User: How does this starting nanobody sit on its target, an ESAT-6-like protein from Carbonactinospora thermoautotrophica?

Target: MSGPAIIDVDFALMQQGVDAIKNTGKVMYEQLSQIKKDVQRLRGVWEGEASDAFDQRWQDVEKYAESAILNLARLGEILGNAKEIFNTAEQQNLQMLG

Nanobody: QVQLVESGGGLVQAGGSLTLSCVASGRRDSRYDMGWFRQAPGKEREFVAAIQVLIDVTNYADSVKGRFTISRDDAKNTVYLQMNSLKPEETAVYYCAAGGGLRVSPNPGKYDYWGQGTQVTVSS

Predicted complex (target, then binder):
């Protein structure tokens, strides 16, 4: 179970975190996709300089939202990779006992 | 920076099934968005399916929904396209594509890396 200097790792909790991050990213993506559809519908009936200003701001918002979702998803990958690193180290320790 | 190698193409009778594979290597953050496109002789390249591999969001062309399934196996750095109930008009070279985005986009311009293609021929 433990030895000197071993970090206590709860793999189930780490996996739960990975899954939660992934699911949250997927929900954020789906909501952003729905907003994009609504914006496209709005643009089909809206004209003038105010609509051009809205387009510029929407492009900025879309870019930042996508970056946030991607960074969140990458955090989930980092956590999943960290989990696998700890699991590999634990398997090597078990092999040394055998 | 990213290399993509397709396999699994071949000759199949109409109504049959094939599974295509795309093995990816290289920079991880340039292949989060993986897709399949196809091009028949004399036609434009056509979107088939895409997957965002971090969050498993998928997108399918209307013409293949319900018959084709895109999936992934991260341990093998591989994306699959399972093609069922194949039709003769689906005869084409199938290309794997990769990008670092989030969009599962039907637009080929959103993908920076492409494989060499694998031929799928569906006989009547």
């Amino acid at each position: 179970m433990s030895g000197p200097a071993i970090i206590d790792v709860d793999f189930a909790l780490m996996q739960q975190g990975v899954d939660a991050i992934k699911n949250t990213g997927k929900v954020m993506y789906e909501q952003l996709s729905q907003i994009k559809k609504d914006v496209q519908r709005l643009r089909g009936v809206w004209e003038g300089e105010a609509s051009d200003a809205f387009d510029q701001r929407w492009q900025d918002v879309e870019k930042y939202a996508e970056s946030a979702i991607l960074n969140l998803a990458r955090l989930g990958e980092i956590l999943g990779n960290a989990k696998e690193i700890f699991n590999t180290a634990e398997q090597q320790n078990l092999q040394m006992l055998g | 920076q990213v290399q993509l190698v397709e396999s699994g193409g071949g000759l199949v009778q109409a109504g049959g099934s094939l599974t295509l594979s795309c093995v990816a290597s290289g920079r991880r953050d340039s292949r989060y968005d993986m897709g399949w496109f196809r091009q028949a002789p004399g036609k434009e390249r056509e979107f088939v399916a895409a997957i965002q591999v971090l969050i498993d969001v998928t997108n399918y062309a209307d013409s293949v929904k319900g018959r084709f399934t895109i999936s992934r196996d991260d341990a093998k750095n591989t994306v699959y396209l399972q093609m069922n109930s194949l039709k003769p008009e689906e005869t084409a070279v199938y290309y794997c594509a990769a990008g670092g985005g989030l969009r599962v986009s039907p637009n080929p311009g959103k993908y920076d890396y492409w494989g060499q293609g694998t031929q799928v021929t569906v006989s009547s």

Model: It lies against a helical face. Numbering each chain sequentially, CDR1's Arg28 and Tyr32 engage target Glu77. In CDR2, Leu54 rests on target Ala73, Arg74 and Glu77, Ile55 and Val57 meet target Tyr29, and Asp56 pairs with target Lys22. In CDR3, Leu102 packs against target Tyr29, Glu66 and Ile69, while Arg103 pairs with that glutamate. All structures and binding effects here are computed estimates, not measurements.

User: Is a candidate with Gly100→Ala and Val104→Pro predicted to bind better or worse?

Model: Better, and it becomes the current lead. The contacts don't explain why: the positions still only graze target Leu70 and Tyr29, and binder Arg103 loses a backbone hydrogen bond to that tyrosine.

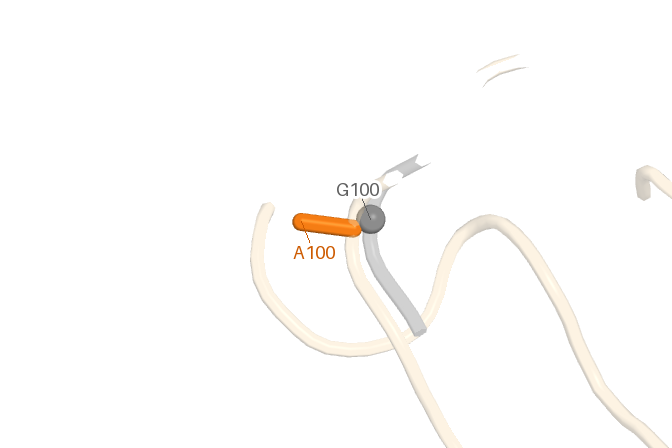
Gly100→Ala, with old side chains gray, new ones orange and target residues blue, though none is near enough to appear here. Here and below, any dashes link polar atoms that lie close in one sampled model; the description keeps to bonds found in a majority of the models.

User: Does Ile55→Asp with Val57→Ile and Arg103→Tyr retain less predicted affinity than the current lead?

Model: Yes, far less, with no reliable pose. Ile55 packs against target Gly25, Lys26 and Tyr29, where burying a charge may be costly. Tyrosine also cannot replace Arg103's salt bridges to target Glu62 and Glu66.

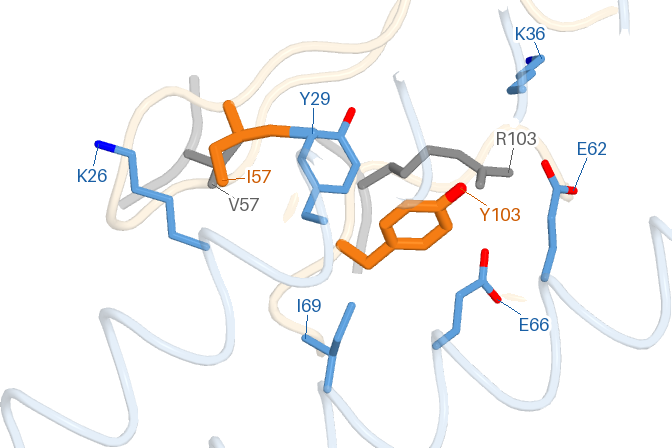
Arg103→Tyr and Val57→Ile near target Tyr29, Glu62 and Glu66.

User: Hypothetically, would Leu54→Met with Ile55→Asp make binding worse or better?

Model: Much worse, the prediction says, and the pose is uncertain. Methionine keeps position 54 hydrophobic, so the recurring aspartate is the likelier cause, though it isn't isolated.

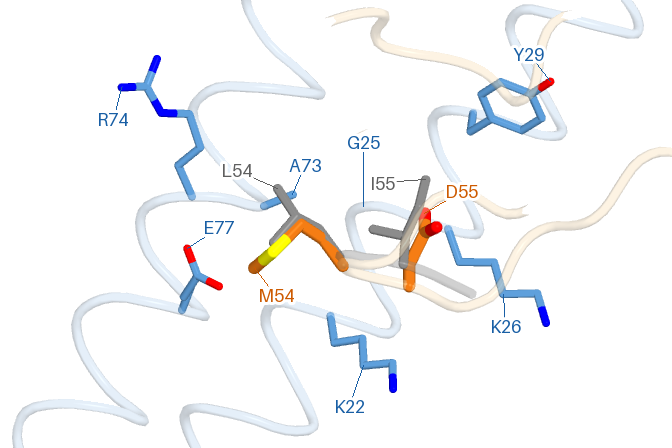
Leu54→Met and Ile55→Asp, overlaid on the earlier pose near target Tyr29 and Ala73.

User: Do Asp33→Ala and Ala100→Gly reduce affinity?

Model: No, predicted affinity increases, making this the current lead, with Pro104 retained. Position 33 has no steady target contact and 100 still just brushes target Leu70, so any benefit is probably indirect.

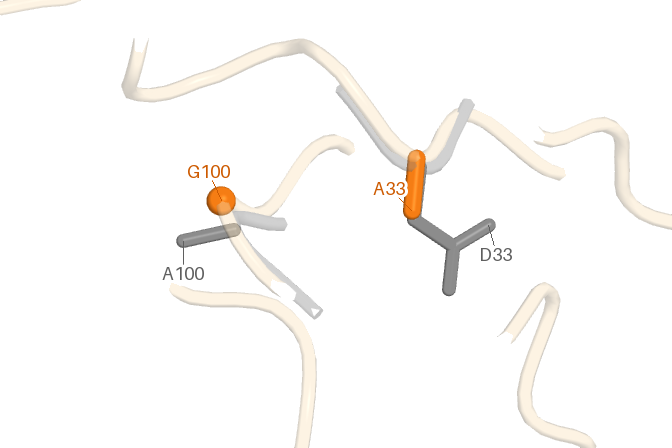
Ala100→Gly and Asp33→Ala, with no target residue near enough to draw.

User: Assume Tyr32→Leu, Ile55→Thr and Arg103→Pro are introduced. Is binding predicted to drop?

Model: Yes, steeply, leaving no dependable pose. Leucine cannot make Tyr32's hydrogen bond to target Glu77, threonine offers less nonpolar surface to target Tyr29, and proline constrains CDR3. Any could contribute.

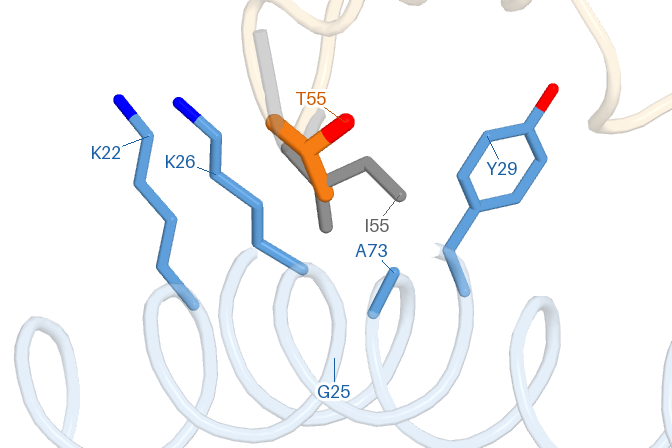
Ile55→Thr, overlaid on the earlier pose near target Gly25 and Tyr29.

User: Is binding gained or reduced with Asp29→Glu and Asp56→Ser?

Model: Neither; it's predicted to stay about level, so the lead stands. Serine gives up the salt bridge to target Lys22, while the longer Glu29 forms one with target Arg74, perhaps compensating. Binder Tyr32 trades its hydrogen bond to target Glu77 for packing on Leu70.

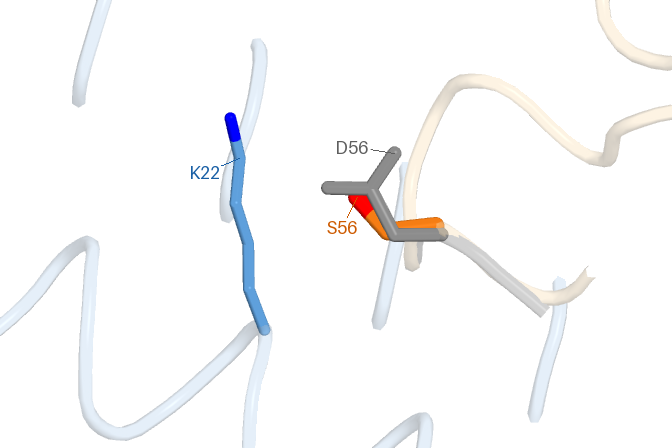
Asp56→Ser beside target Lys22.

User: I'm considering ordering Arg28→Lys with Tyr32→Arg and Gly100→Met. Does it bind better or worse?

Model: Far worse, by prediction. Lys28 loses the salt bridge to target Glu77. Arg32 forms one, but puts positive charge beside target Arg74, where tyrosine packs in the lead. Met100 finds no steady contact.

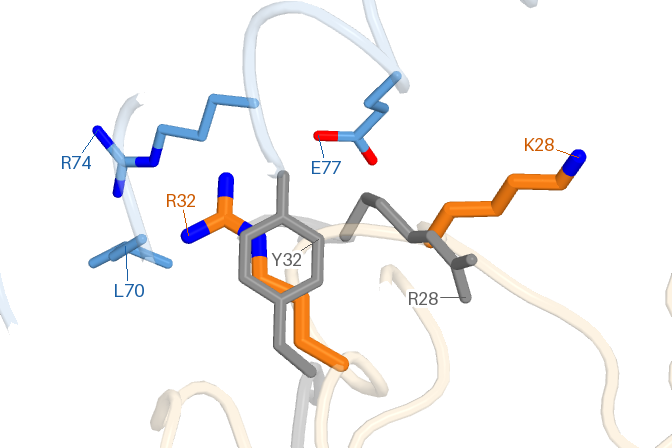
Tyr32→Arg and Arg28→Lys near target Leu70, Arg74 and Glu77.

User: Does a candidate with Arg28→Thr and Asp56→Gly retain less affinity?

Model: Yes, it's expected to retain less. The salt bridges to target Glu77 and Lys22 both disappear, with nothing charged replacing them, which plausibly explains the drop.

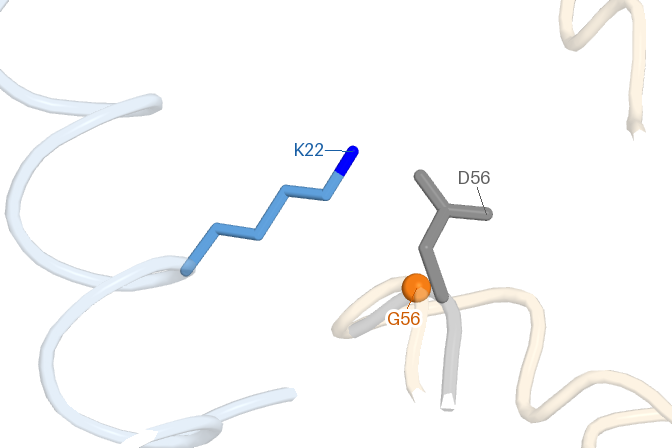
Asp56→Gly beside target Lys22.

User: Would Ile55→Ala, Arg103→Ser and Pro104→Gly make it worse or better?

Model: Much worse in the prediction, which finds no convincing pose. Ile55 and Pro104 both pack against target Tyr29, so shrinking them may leave that ring poorly covered, while glycine may also loosen CDR3.

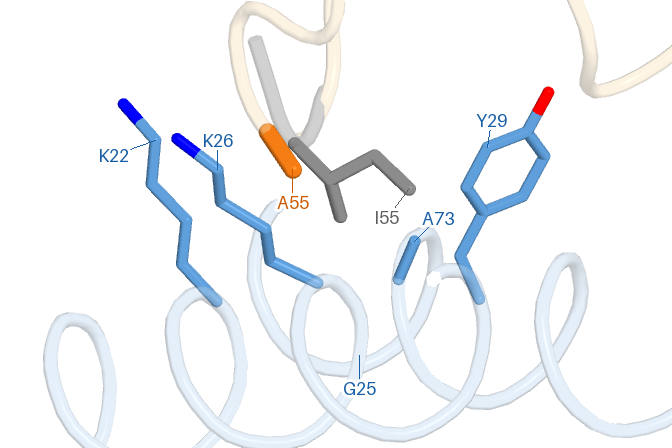
Ile55→Ala, overlaid on the earlier pose near target Gly25 and Tyr29.

User: Do Tyr32→Val and Ile55→His reduce affinity?

Model: Yes, computed affinity falls sharply, and the placement is unreliable. Valine lacks tyrosine's reach toward target Arg74 and Glu77, and histidine's polar ring may fit poorly over target Gly25.

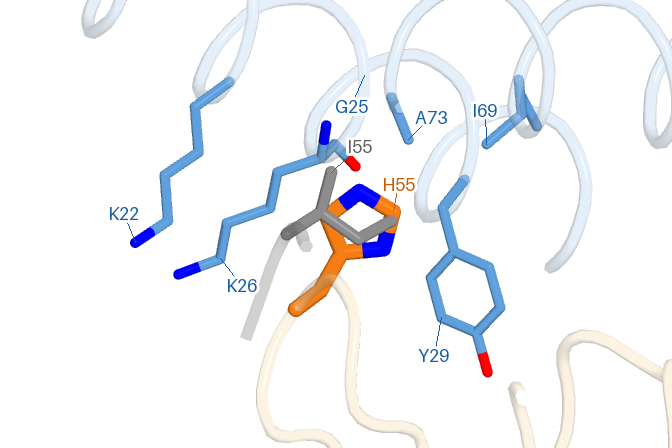
Ile55→His near target Gly25, Lys26 and Tyr29.

User: With Arg28→Phe, Tyr32→Trp and Leu54→Phe, is binding predicted to drop?

Model: Yes, by a lot. Phe54 reaches a broader patch, including target Ile21, Gly25, Ile69 and Leu72, but Phe28 and Trp32 hold no steady contact. The new packing apparently cannot make up for losing CDR1's grip on target Arg74 and Glu77.

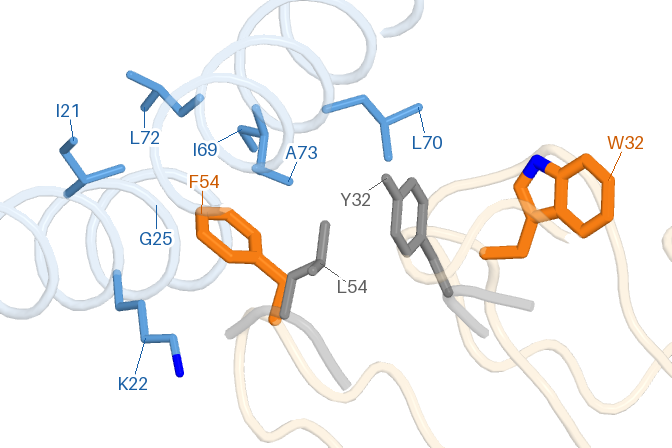
Leu54→Phe and Tyr32→Trp, with target Ile21, Ile69, Leu70 and Leu72.

User: Is binding gained or reduced with Ala33→Ile, Val53→Thr and Pro104→Val?

Model: Gained, according to the prediction, and this becomes the current lead. Val104 makes a backbone hydrogen bond to target Tyr29, replacing proline's packing. Positions 33 and 53 have no steady target contact but may adjust the loops. Binder Ile55 gains target Lys22 and Ala73 while leaving Lys26, and binder Tyr32 gains target Leu70 while losing its Glu77 hydrogen bond. No single substitution can take the credit.

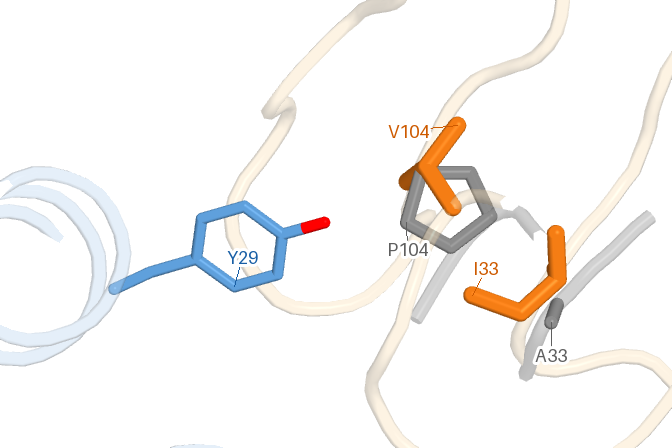
Pro104→Val and Ala33→Ile, with target Tyr29.

User: If I order Arg28→Pro with Asp56→Leu, should I expect better or worse binding?

Model: Worse; predicted binding drops. Neither new residue keeps a steady contact, so the salt bridges to target Glu77 and Lys22 go. Those charged partners seem to prefer opposite charges to nonpolar side chains.

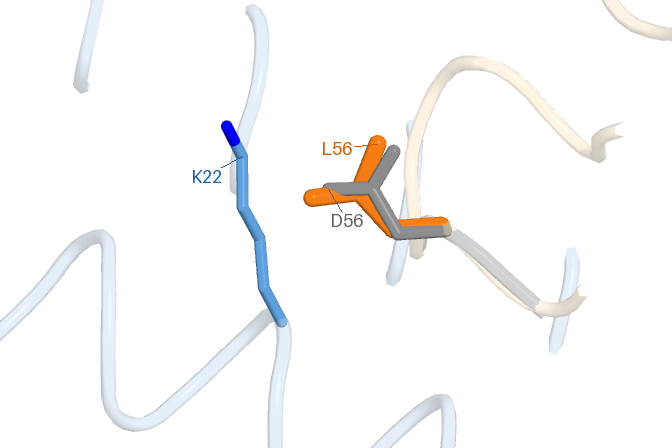
Asp56→Leu beside target Lys22.

User: Does Gln52→Asn with Leu102→Ala and Arg103→Tyr retain less affinity?

Model: Yes, less is predicted. Ala102 gains a backbone hydrogen bond to target Glu66 but loses Tyr29 and Ile69. Tyr103 packs on target Tyr29, Leu32 and Glu66 without the salt bridge, and Asn52 loses a faint touch on target Leu70. The losses seem to outweigh the gains.

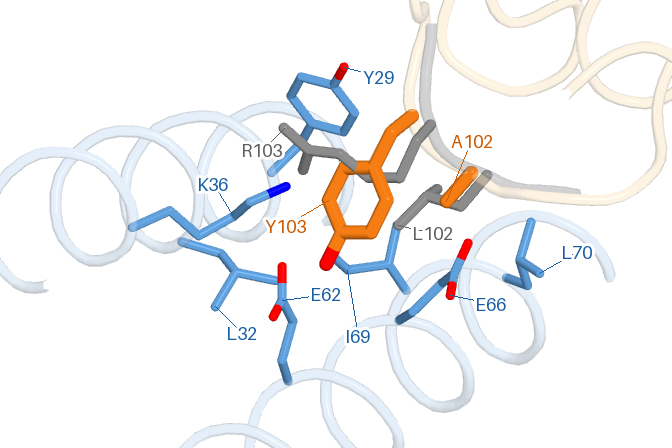
Arg103→Tyr and Leu102→Ala near target Tyr29, Leu32, Glu66 and Ile69.

User: Hypothetically, would Leu54→Ile and Leu102→Ile make it worse or better?

Model: Neither, as modelled, so the lead stays. Ile102 keeps leucine's partners, and Ile54 keeps target Ala73 and Glu77 while adding Lys22. Similar hydrophobic bulk seems sufficient, even though binder Asp56 loses its salt bridge.

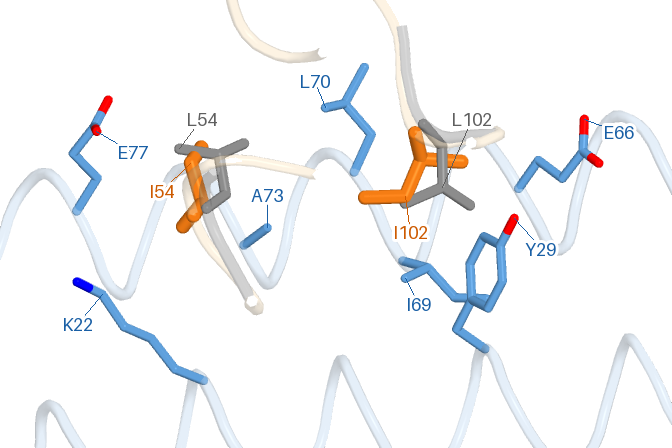
Leu102→Ile and Leu54→Ile near target Tyr29, Leu70 and Ala73.

User: Do Tyr32→Phe, Leu54→Ile and Ile55→Pro reduce affinity?

Model: Yes, predicted affinity decreases greatly, and the pose shifts. Phe32 packs widely but loses tyrosine's hydrogen bond, which in the current lead goes to target Arg74. Pro55 keeps only target Tyr29, and binder Asp56 leaves target Lys22. New hydrogen bonds to that tyrosine don't make up for it. Since Ile54 is tolerated in the previous candidate, suspicion falls on the other two.

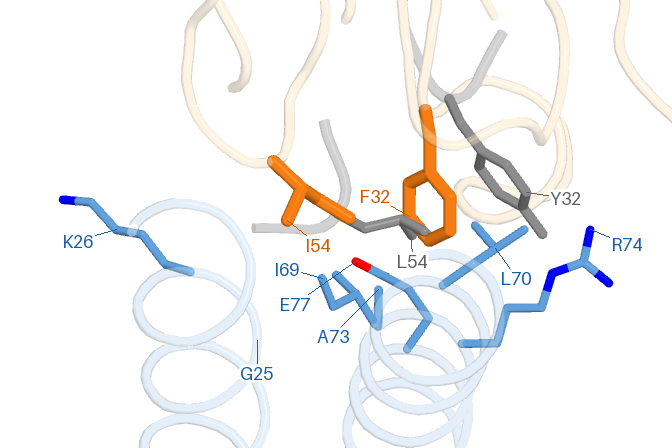
Tyr32→Phe and Leu54→Ile near target Leu70, Ala73, Arg74 and Glu77.

User: Assume Val57→Trp and Gly101→Trp. Is binding predicted to drop?

Model: Yes, heavily, with no trustworthy pose. Val57 nestles against target Lys26 and Tyr29, and Gly101 skims target Leu70. There may be no room for such large rings.

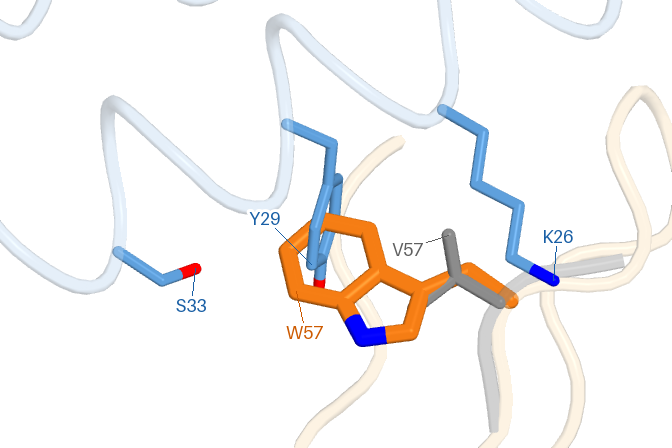
Val57→Trp, overlaid on the earlier pose near target Lys26, Tyr29 and Ser33.

User: Is binding gained or reduced with Tyr32→Trp, Leu102→Arg and Arg103→Thr?

Model: Greatly reduced, the prediction suggests, and no clear pose emerges. Arg102 would bring charge to the largely nonpolar patch of target Tyr29, Ile69 and Leu70. Thr103 cannot form the salt bridge to target Glu66, and Trp32 lacks tyrosine's hydroxyl.

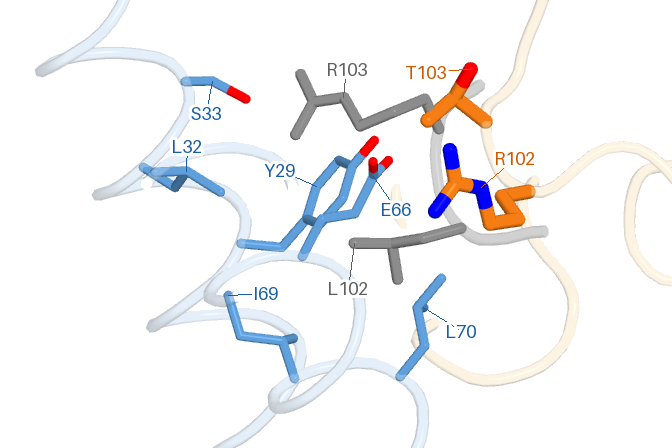
Leu102→Arg and Arg103→Thr near target Tyr29, Glu66, Ile69 and Leu70.

User: Which design comes out best overall?

Model: The candidate that adds Ala33→Ile, Val53→Thr and Pro104→Val: QVQLVESGGGLVQAGGSLTLSCVASGRRDSRYIMGWFRQAPGKEREFVAAIQTLIDVTNYADSVKGRFTISRDDAKNTVYLQMNSLKPEETAVYYCAAGGGLRVSPNPGKYDYWGQGTQVTVSS

It is predicted to bind far better than the start, with moderate confidence in its interface. Positions 100 and 104 are back to their original residues, leaving only Asp33→Ile and Val53→Thr. Neither makes steady target contact, so they presumably help by shaping the loops.

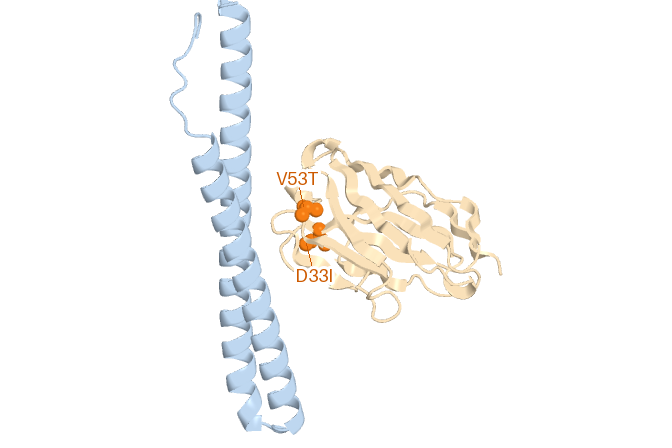
The final complex, target pale blue and binder pale orange, with side chains that differ from the start as orange spheres.

User: So what does this target want from a binder?

Model: The predictions favor a hydrophobic center with complementary charges around it. Binder Ile55, Val57 and leucine or isoleucine at 102 cover target Tyr29 and its surroundings, with Val104 adding a backbone hydrogen bond. Leucine or isoleucine at 54 rests on target Ala73, and Tyr32 supplies both a ring and a hydroxyl near target Leu70 and Arg74. Around them, binder Arg28 and Arg103 pair with target Glu77 and Glu66, while Asp56's pairing with target Lys22 looks more dispensable.

The predictions argue against charged or undersized residues at 55 and 102, tryptophan at both 57 and 101, and losing either arginine's salt bridge. Every candidate replacing Tyr32 or Ile55 fares far worse, though substitutions always come in groups, so these remain inferences.